# Reading an antibody interface with a DUF4430 domain, one substitution at a time

The target, a DUF4430 domain-containing protein from Entelegynae: MRVQYSLNIGDEKDIVHTIFLRVPGNITVFEVMQLAQDADAKYKFQGKKMREQLLIYDIAGITNDFEDGKFWLLYVGKDAESMRYTNESPDKIALQDGTHIVMWYKKAHI

The starting antibody Fv: VH: EVKLEESGGGLVQPGGSMKLSCVASRFFSKQPWFNWVRQSPEKGLEWVAQIMVTPYGVATHYAESVKGRFTISRDDSKSSVYLQMNNLRAEDTGIYYCTGTNYDNWGQGTLVTVSA VL: DIVMTQAAPSVPVTPGESVSISCRSSKSLDEKTEDLSLYWFLQRPGQSPQLLIYRISKRFSGVPDRFSGSGSGTAFTLRISRVEAEDVGVYYCMQDDDDTITFGAGTKLELK

Computed backbone of the complex, before any changes:
């Protein structure tokens, strides 16, 4: 199964990193994130498991910042045109061949 | 690295109230969560409460032994986390630590003694 | 609540010896996310706890490489190779799974 995983940093995508992975079938977004960090330290992340949500709060040493209202937000789609924000936990999102995953560090008024 | 300092401990009678403070001297806004953890000779280390900030809001969680009696809160303008403790019991006696995200920084602790 | 059991309340050790400290959970951690949930701490006499290991096996910054963590499911181990005098203290495991956080009772490392 082929997946694309990108890091977008900044409201205007000031920095974008992309990794392409061949992964086993029947895995989640979270497992892709784990495989990506094992393949390239740029994708190193920190997370916290909660009852209903897995929070990703740091990627590449860039941490969620409550005062600035900047957070890592998850987007998933079958291609660039179908990308959608989701608040679904990354460990609960199943993948299809060709899925595009984006973690985007940007302002997210809460 | 975040630096944490607890305060507000002391002697209190059973049924009394007390408020603990934890001040983060740096990087408060980059701590997605804080915890209160207490320590006693009888129970060792015991988690008390957690406060988290997510894109969806502020969440709090409590140990069953303190639920309904303790309230964790935060004041971002003062870079502080608080623990309001009500209806205190002898078993609440211990050293109370504040710890930050990933448990990588702990304050020095503040002693709470609940005794008649 | 998940109970974390450290069966040995103390372990005597000769300096230079290698030791292992065991920790067991009362139920299996989620296989896919257990990596995020398991920590080890050292508390030296008169000090606050300090993080040694996070994510089962990741050494915290500044922790010597003679410390290592391993395990899965219900069984977790902290290994200390070539114990030094500064390693004396109480070692705690902790799980942070879902909205519950529980510590083991601790294992005291003592030099003979």
């Amino acid at each position: 199964m082929r997946v694309q995983y990108s890091l977008n940093i900044g409201d205007e995508k000031d920095i974008v990193h992309t990794i392409f992975l061949r992964v086993p079938g029947n895995i989640t977004v979270f497992e892709v994130m784990q495989l990506a960090q094992d393949a390239d330290a740029k994708y190193k992340f920190q997370g916290k498991k909660m009852r209903e949500q897995l929070l990703i709060y740091d990627i590449a040493g860039i941490t969620n910042d409550f005062e600035d209202g900047k957070f890592w937000l998850l987007y998933v789609g079958k291609d660039a045109e179908s990308m959608r924000y989701t608040n679904e936990s990354p460990d609960k999102i199943a993948l299809q061949d060709g899925t595009h995953i984006v973690m985007w560090y940007k302002k997210a008024h809460i | 690295e975040v630096k944490l300092e607890e305060s507000g401990g002391g002697l209190v009678q059973p049924g009394g109230s007390m408020k603990l403070s934890c001040v983060a001297s740096r990087f408060f806004s980059k701590q997605p969560w804080f915890n209160w953890v207490r320590q006693s000779p009888e129970k060792g280390l015991e988690w008390v409460a957690q406060i988290m900030v997510t894109p969806y809001g502020v969440a709090t969680h409590y140990a069953e032994s303190v639920k309904g009696r303790f309230t964790i809160s935060r004041d971002d303008s003062k870079s502080s986390v608080y623990l309001q403790m009500n209806n205190l019991r002898a078993e609440d006696t211990g050293i109370y630590y504040c710890t930050g995200t990933n448990y990588d920084n702990w304050g020095q602790g503040t002693l709470v003694t609940v005794s008649a | 609540d998940i109970v974390m059991t450290q069966a040995a309340p103390s372990v005597p050790v000769t300096p230079g010896e290698s030791v292992s400290i065991s920790c067991r959970s009362s139920k299996s951690l989620d296989e896919k996310t257990e990596d995020l949930s398991l920590y080890w701490f050292l508390q030296r006499p008169g000090q606050s706890p300090q993080l040694l290991i996070y994510r089962i096996s990741k050494r915290f910054s500044g922790v010597p490489d003679r410390f290592s963590g391993s395990g899965s499911g219900t069984a977790f181990t902290l290994r200390i190779s070539r114990v030094e005098a500064e390693d004396v203290g109480v070692y705690y495991c902790m799980q942070d799974d879902d909205d519950t956080i529980t510590f083991g009772a601790g294992t005291k490392l003592e030099l003979k």

At the site, the VL loops meet a basic stretch of the target (Lys48, Lys49, Arg51) and a helix bearing Phe30 and Glu31. VH covers Met50, the Asp65–Glu67 loop and an aromatic surface that includes Tyr57 and Phe71.

Every structure and every change in binding here is computed, not measured. Numbering runs sequentially along each chain. Antibody residues carry VH or VL, and unprefixed residues are the target's. Each variant is built on, and compared with, the best design so far, called the working design.

## 1. VL D97Y

Is the VL D97Y variant a poorer binder of the target than the starting design?

Prediction: No, it is a better binder.

In CDR-L3, VL Asp97 lies against Lys49 and forms a salt bridge with it. Tyrosine keeps only the packing, and VL Asp30 and VL Thr33 also lose polar contacts with Lys49. However, VL Asp98 takes over the salt bridge and gains backbone hydrogen bonds with Lys49 and Arg51. The ring may suit the lysine's hydrocarbon stem while a neighbour answers its charge. VL Tyr97 enters the working design.

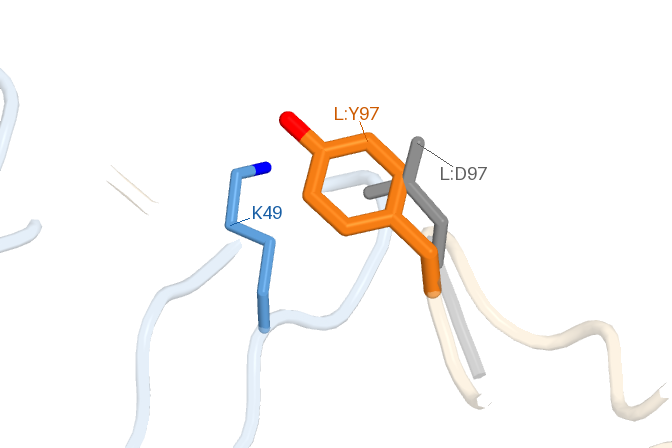
VL D97Y beside Lys49, with the old side chain in gray, the new one in orange and the target in blue. Each close-up shows one of several predicted models, with close polar atoms joined by dashes; the text goes by what most predictions agree on, which may be fewer bonds.

## 2. VL Y97L

Does the VL Y97L variant hold on to the target more tightly?

Prediction: Seemingly not; its grip loosens.

Leucine also rests on Lys49, but VL Asp98 loses its salt bridge there and its hydrogen bond to Arg51. A new backbone hydrogen bond between VL Asp96 and Lys48 apparently does not compensate. Hydrophobicity alone seems insufficient, and tyrosine's flat ring may support the loop better. VL Tyr97 stays.

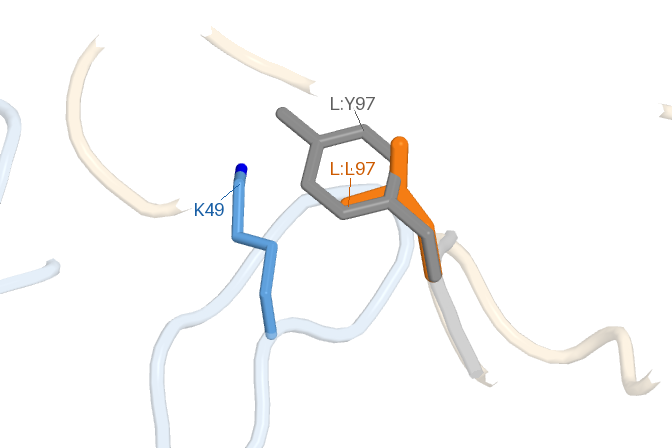
VL Y97L next to Lys49.

## 3. VH P32T

Does the VH P32T variant gain or lose affinity for the target?

Prediction: It gains affinity.

In CDR-H1 of the working design, VH Pro32 touches Tyr57 and Thr63. Threonine keeps only Tyr57, which VH Asn102 now also meets. VL Asp96 trades its Lys48 salt bridge for packing and a backbone hydrogen bond, while VL Asp98 loses the same contacts as in the previous variant. These shifts do not readily explain the gain, though removing proline's backbone constraint may let the loop settle. VH Thr32 is carried forward.

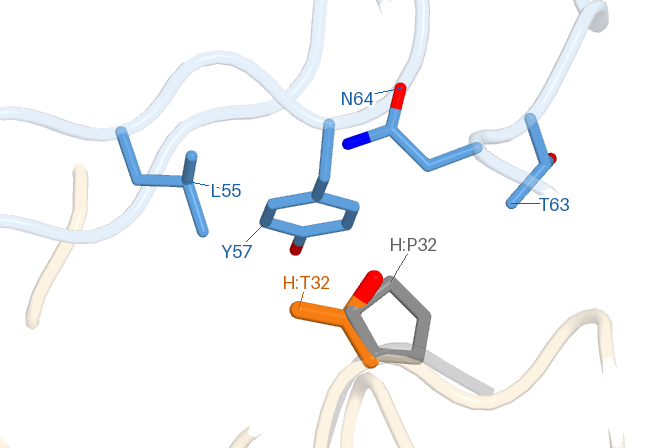
VH P32T with Leu55, Tyr57, Thr63 and Asn64.

## 4. VL R55F

Does the VL R55F variant bind the target less well than the working design?

Prediction: No, about as well.

From CDR-L2, VL Arg55 donates a hydrogen bond to the backbone of Phe45, in a target strand. Phenylalanine cannot do that and leans on Gln46 instead. The packing plausibly offsets the lost bond, and arginine is retained.

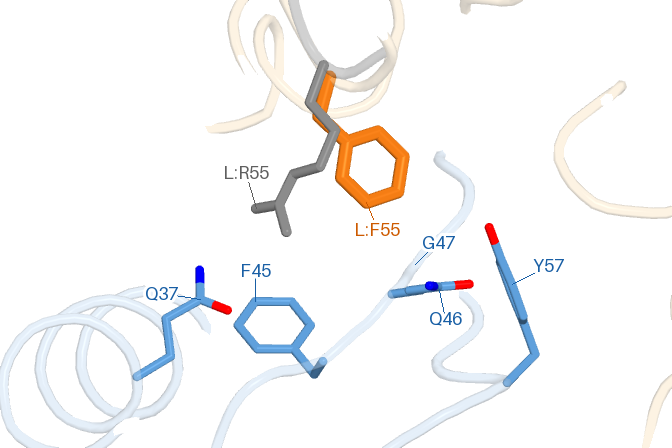
VL R55F among Gln37, Phe45, Gln46, Gly47 and Tyr57.

## 5. VL I101A

Does VL I101A weaken the interaction between the antibody and the target?

Prediction: No, the interaction is essentially unaffected.

Neither isoleucine nor alanine at this CDR-L3 position makes lasting contact with the target, so the extra bulk probably offers little to the interface. Elsewhere, VH Asn102 loses its hydrogen bond and packing with Tyr57, at no evident cost. The working design is unchanged.

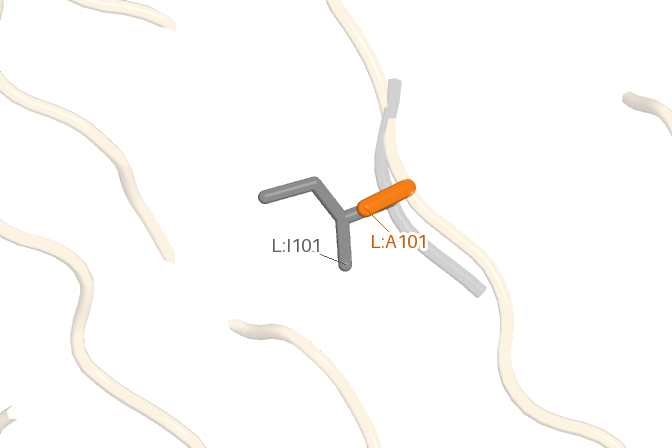
VL I101A, with no target residue close enough to be drawn.

## 6. VH N102R

Is the VH N102R variant a poorer binder than the working design?

Prediction: No, it is a roughly equivalent binder.

In CDR-H3, VH Asn102 sits against Tyr57 and hydrogen bonds to it. The longer, charged arginine only grazes Tyr57 and Gln46. As in the previous variant, the asparagine's contacts appear dispensable, but arginine brings no advantage and is not adopted.

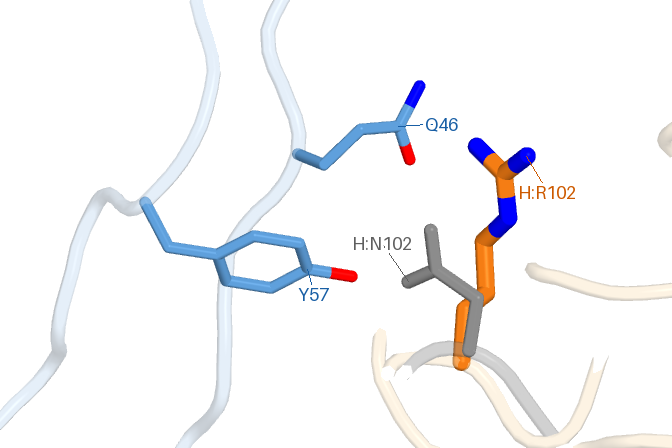
VH N102R near Gln46 and Tyr57.

## 7. VL D99F

Does the VL D99F variant grip the target more tightly?

Prediction: Seemingly not; its hold slackens.

VL Asp99, in CDR-L3, forms a salt bridge with Arg51 and a hydrogen bond to its backbone. Phenylalanine lies against Met50 and Arg51 but can make neither bond. VH Tyr56 gains a hydrogen bond to Tyr85, while VH Thr54 leaves Leu55 and VH Asn102 leaves Tyr57. The likeliest reading is that this arginine-bearing loop needs a charged partner more than extra nonpolar surface. The aspartate stays.

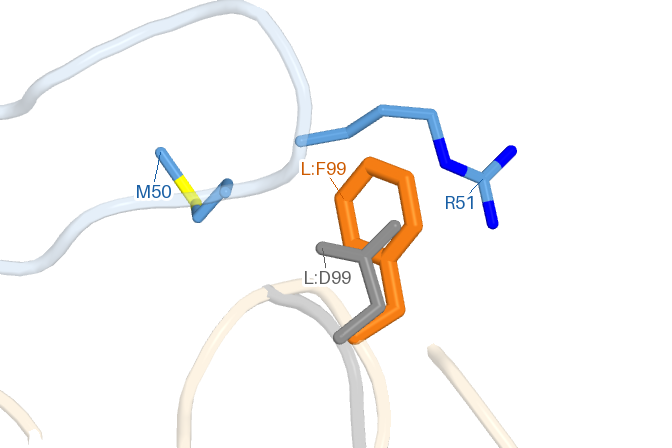
VL D99F beside Met50 and Arg51.

## 8. VH M52I

Does affinity for the target rise or fall in the VH M52I variant?

Prediction: It rises.

In CDR-H2, VH Met52 nestles against Lys48 and Met50. Isoleucine keeps both and also reaches Leu55. Nearby, VH Thr54 meets Met50, and VH Tyr56 packs against Tyr85 and hydrogen bonds to it, although VL Asp96 and VL Asp98 give up contacts with Lys48. A branched, less flexible side chain probably fits this largely nonpolar patch more snugly. VH Ile52 joins the working design.

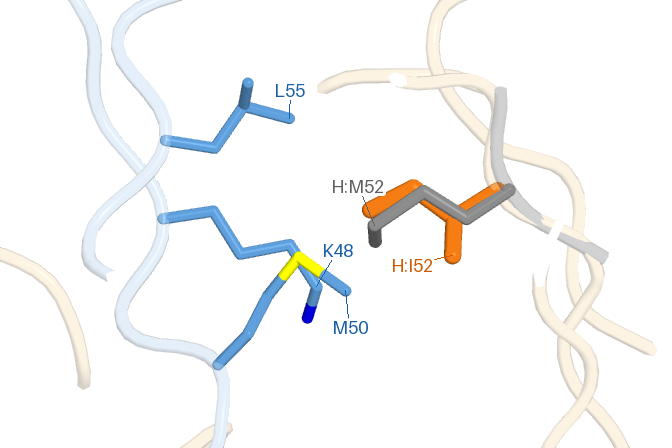
VH M52I with Lys48, Met50 and Leu55.

## 9. VH Y56N

Does the VH Y56N variant bind less well than the working design?

Prediction: No, just about as well.

VH Tyr56 extends from CDR-H2 to the loop residues Gln53, Tyr85 and Asn87, and hydrogen bonds to Tyr85. The smaller asparagine merely brushes all three. This suggests that the ring's contacts add little, and that they are not the source of the previous gain. Tyrosine remains.

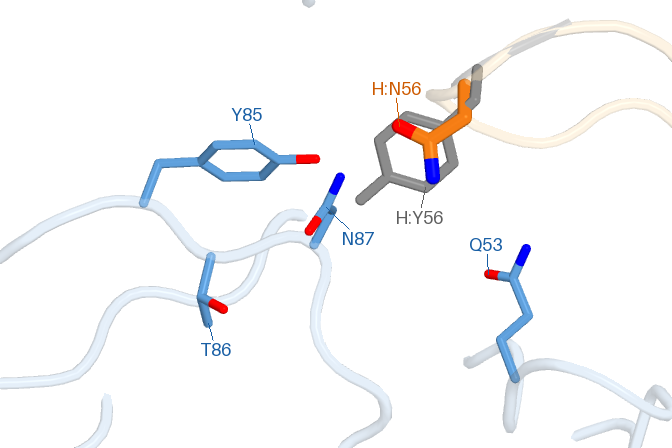
VH Y56N near Gln53, Tyr85, Thr86 and Asn87.

## 10. VL Y54K

Does VL Y54K weaken the interaction with the target?

Prediction: No, the interaction hardly changes.

The framework residue VL Tyr54 only skims Lys44 and Gln46. Lysine makes a hydrogen bond to Gln46, and so does VH Asn102, but VL Arg55 loses its bonds to Gln37 and the Phe45 backbone. One set of polar contacts seems to replace another of similar worth. The substitution is not kept.

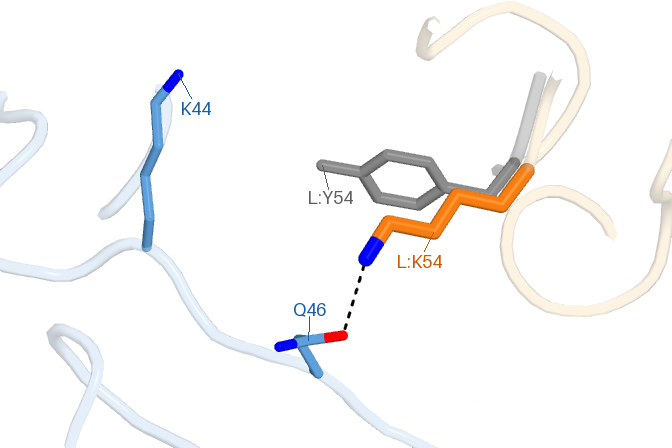
VL Y54K beside Lys44 and Gln46.

## 11. VL L36I

Is the VL L36I variant a poorer binder of the target?

Prediction: No, it is a comparable binder.

In CDR-L1, VL Leu36 rests on Phe30, Gly47 and Leu54. Isoleucine keeps Phe30 and Leu54 but exchanges Gly47 for Lys48 and Lys49, and VL Asp35 gains a hydrogen bond to Gln34. This hydrophobic patch apparently accepts either branching pattern. Leucine stays.

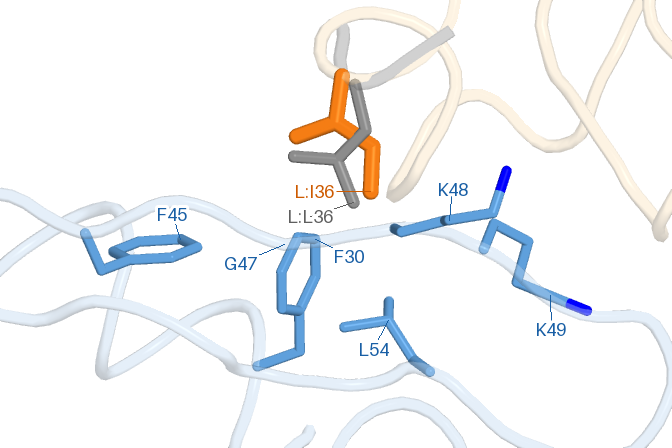
VL L36I among Phe30, Phe45, Gly47, Lys48, Lys49 and Leu54.

## 12. VL Y54F

Does the VL Y54F variant hold the target more tightly?

Prediction: Seemingly not; its grip stays similar.

Removing the hydroxyl from VL Tyr54, which only glances off Lys44 and Gln46, leaves a ring in faint contact with Gln46. VH Asn102 again parts from Tyr57. With tyrosine, lysine and phenylalanine faring alike, this framework position looks peripheral. The working design stands.

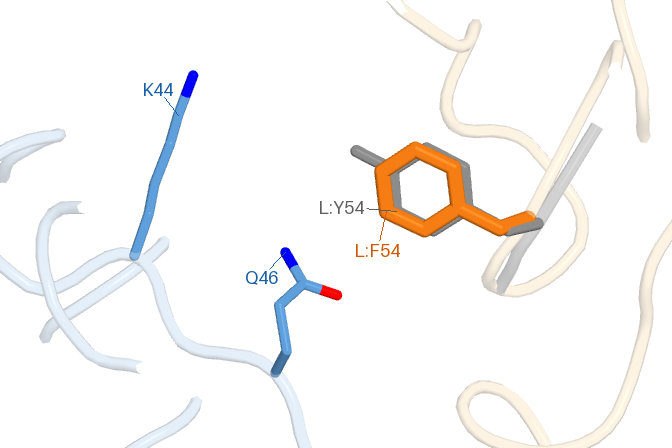
VL Y54F near Lys44 and Gln46.

## 13. VH T54S

Does the VH T54S variant gain or lose affinity?

Prediction: Neither; affinity is about the same.

VH Thr54, in CDR-H2, touches Met50 and Leu55. Serine, lacking the methyl group, keeps only Leu55. VH Ile52 slips off Leu55 and VH Tyr56 off Tyr85, while VL Thr33 gains contact with Lys49. The contacts do not explain why this costs so little, and they caution against crediting the benefit of VH Ile52 to Leu55 alone. Threonine is retained.

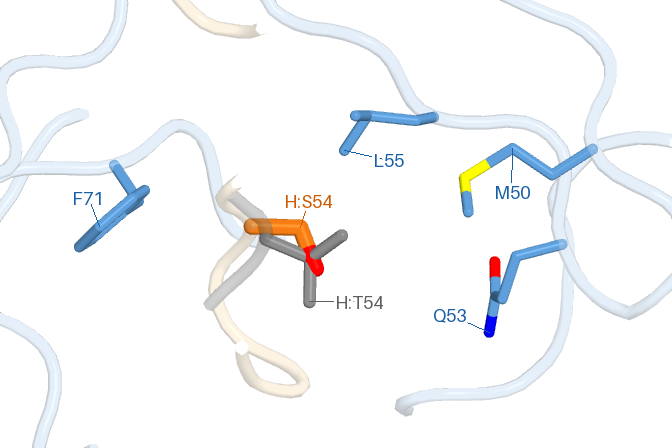
VH T54S with Met50, Gln53, Leu55 and Phe71.

## 14. VH Y56P

Does the VH Y56P variant bind the target less well than the working design?

Prediction: No, roughly as well.

Proline gives up the tyrosine's contacts with Gln53, Tyr85 and Asn87 and only just reaches Ile110. VH Asn102 also stops packing against Tyr57. Together with the asparagine variant, this implies that position 56 of VH tolerates very different side chains. Nothing is carried forward.

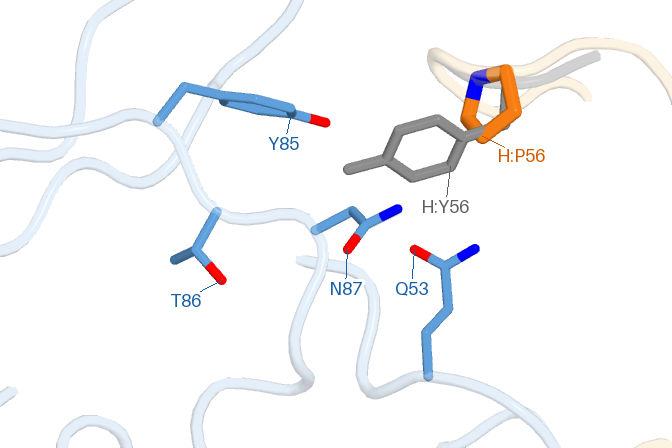
VH Y56P near Gln53, Tyr85, Thr86 and Asn87.

## 15. VH S29V

Does VH S29V weaken the interaction with the target?

Prediction: Yes, it weakens the interaction.

In CDR-H1, VH Ser29 hydrogen bonds to Asp65, pairs backbone to backbone with Phe66, and lies against Phe66 and Glu67. Valine keeps the packing but loses both bonds. Farther away, VL Thr33 meets Lys49 and VH Asn102 leaves Tyr57. The branched side chain may be too bulky to let the backbones approach. Serine stays.

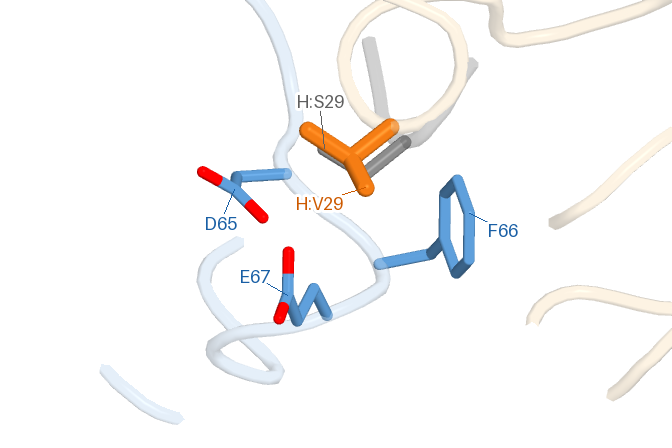
VH S29V beside Asp65, Phe66 and Glu67.

## 16. VH S29A

Is the VH S29A variant a poorer binder than the working design?

Prediction: No, it is an essentially equivalent binder.

Alanine, like valine, cannot hydrogen bond to Asp65, yet it preserves the backbone bond with Phe66 and still touches Glu67. The comparison suggests that small size and backbone pairing matter more here than serine's hydroxyl. With no gain, serine remains.

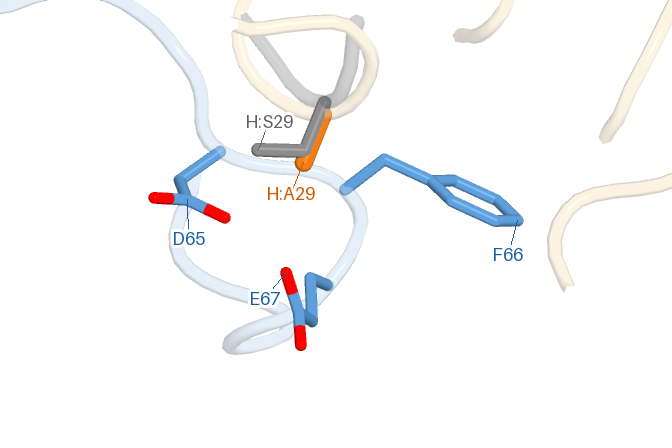
VH S29A next to Asp65, Phe66 and Glu67.

## The final design

The best design overall is the one reached at variant 8, VL D97Y + VH P32T + VH M52I. It is predicted to bind far better than the start, and its interface is modelled with confidence.

Its sequence: VH: EVKLEESGGGLVQPGGSMKLSCVASRFFSKQTWFNWVRQSPEKGLEWVAQIIVTPYGVATHYAESVKGRFTISRDDSKSSVYLQMNNLRAEDTGIYYCTGTNYDNWGQGTLVTVSA VL: DIVMTQAAPSVPVTPGESVSISCRSSKSLDEKTEDLSLYWFLQRPGQSPQLLIYRISKRFSGVPDRFSGSGSGTAFTLRISRVEAEDVGVYYCMQDYDDTITFGAGTKLELK

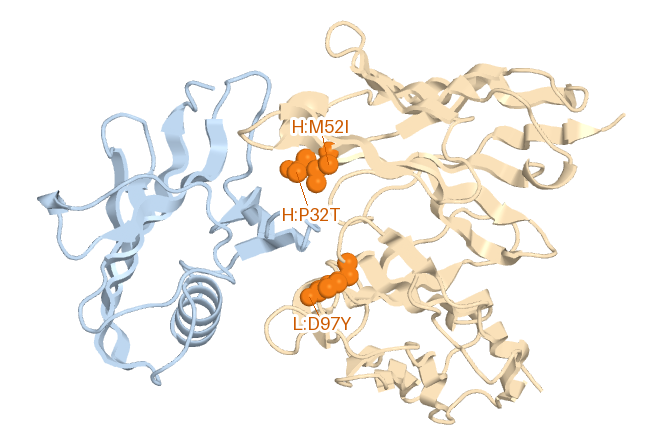
The whole final complex, with the target in pale blue, the antibody in pale orange and the side chains that differ from the start as orange spheres.

## What this target wants from a binder

Along the basic stretch, the predictions favor a ring among acids: VL Tyr97 against Lys49, with VL Asp96, VL Asp98 and VL Asp99 pairing with Lys48, Lys49 and Arg51 respectively. On the patch formed by Lys48, Met50 and Leu55, they favor the branched VH Ile52 over methionine. Beside Tyr57 they prefer VH Thr32 to proline, and at the Asp65–Glu67 loop they favor a small residue at VH 29 that permits backbone pairing with Phe66.

Leucine and isoleucine at VL 36 suit Phe30 and Leu54 about equally. VH Trp33, VH Val53 and VH Pro55 cover the aromatic surface in the model, but their importance is untested. The substitutions tried at VH 54, 56 and 102 and at VL 54, 55 and 101 make little predicted difference.

The predictions argue against leucine at VL 97, valine at VH 29, and trading the acid that faces Arg51 for a hydrophobic ring.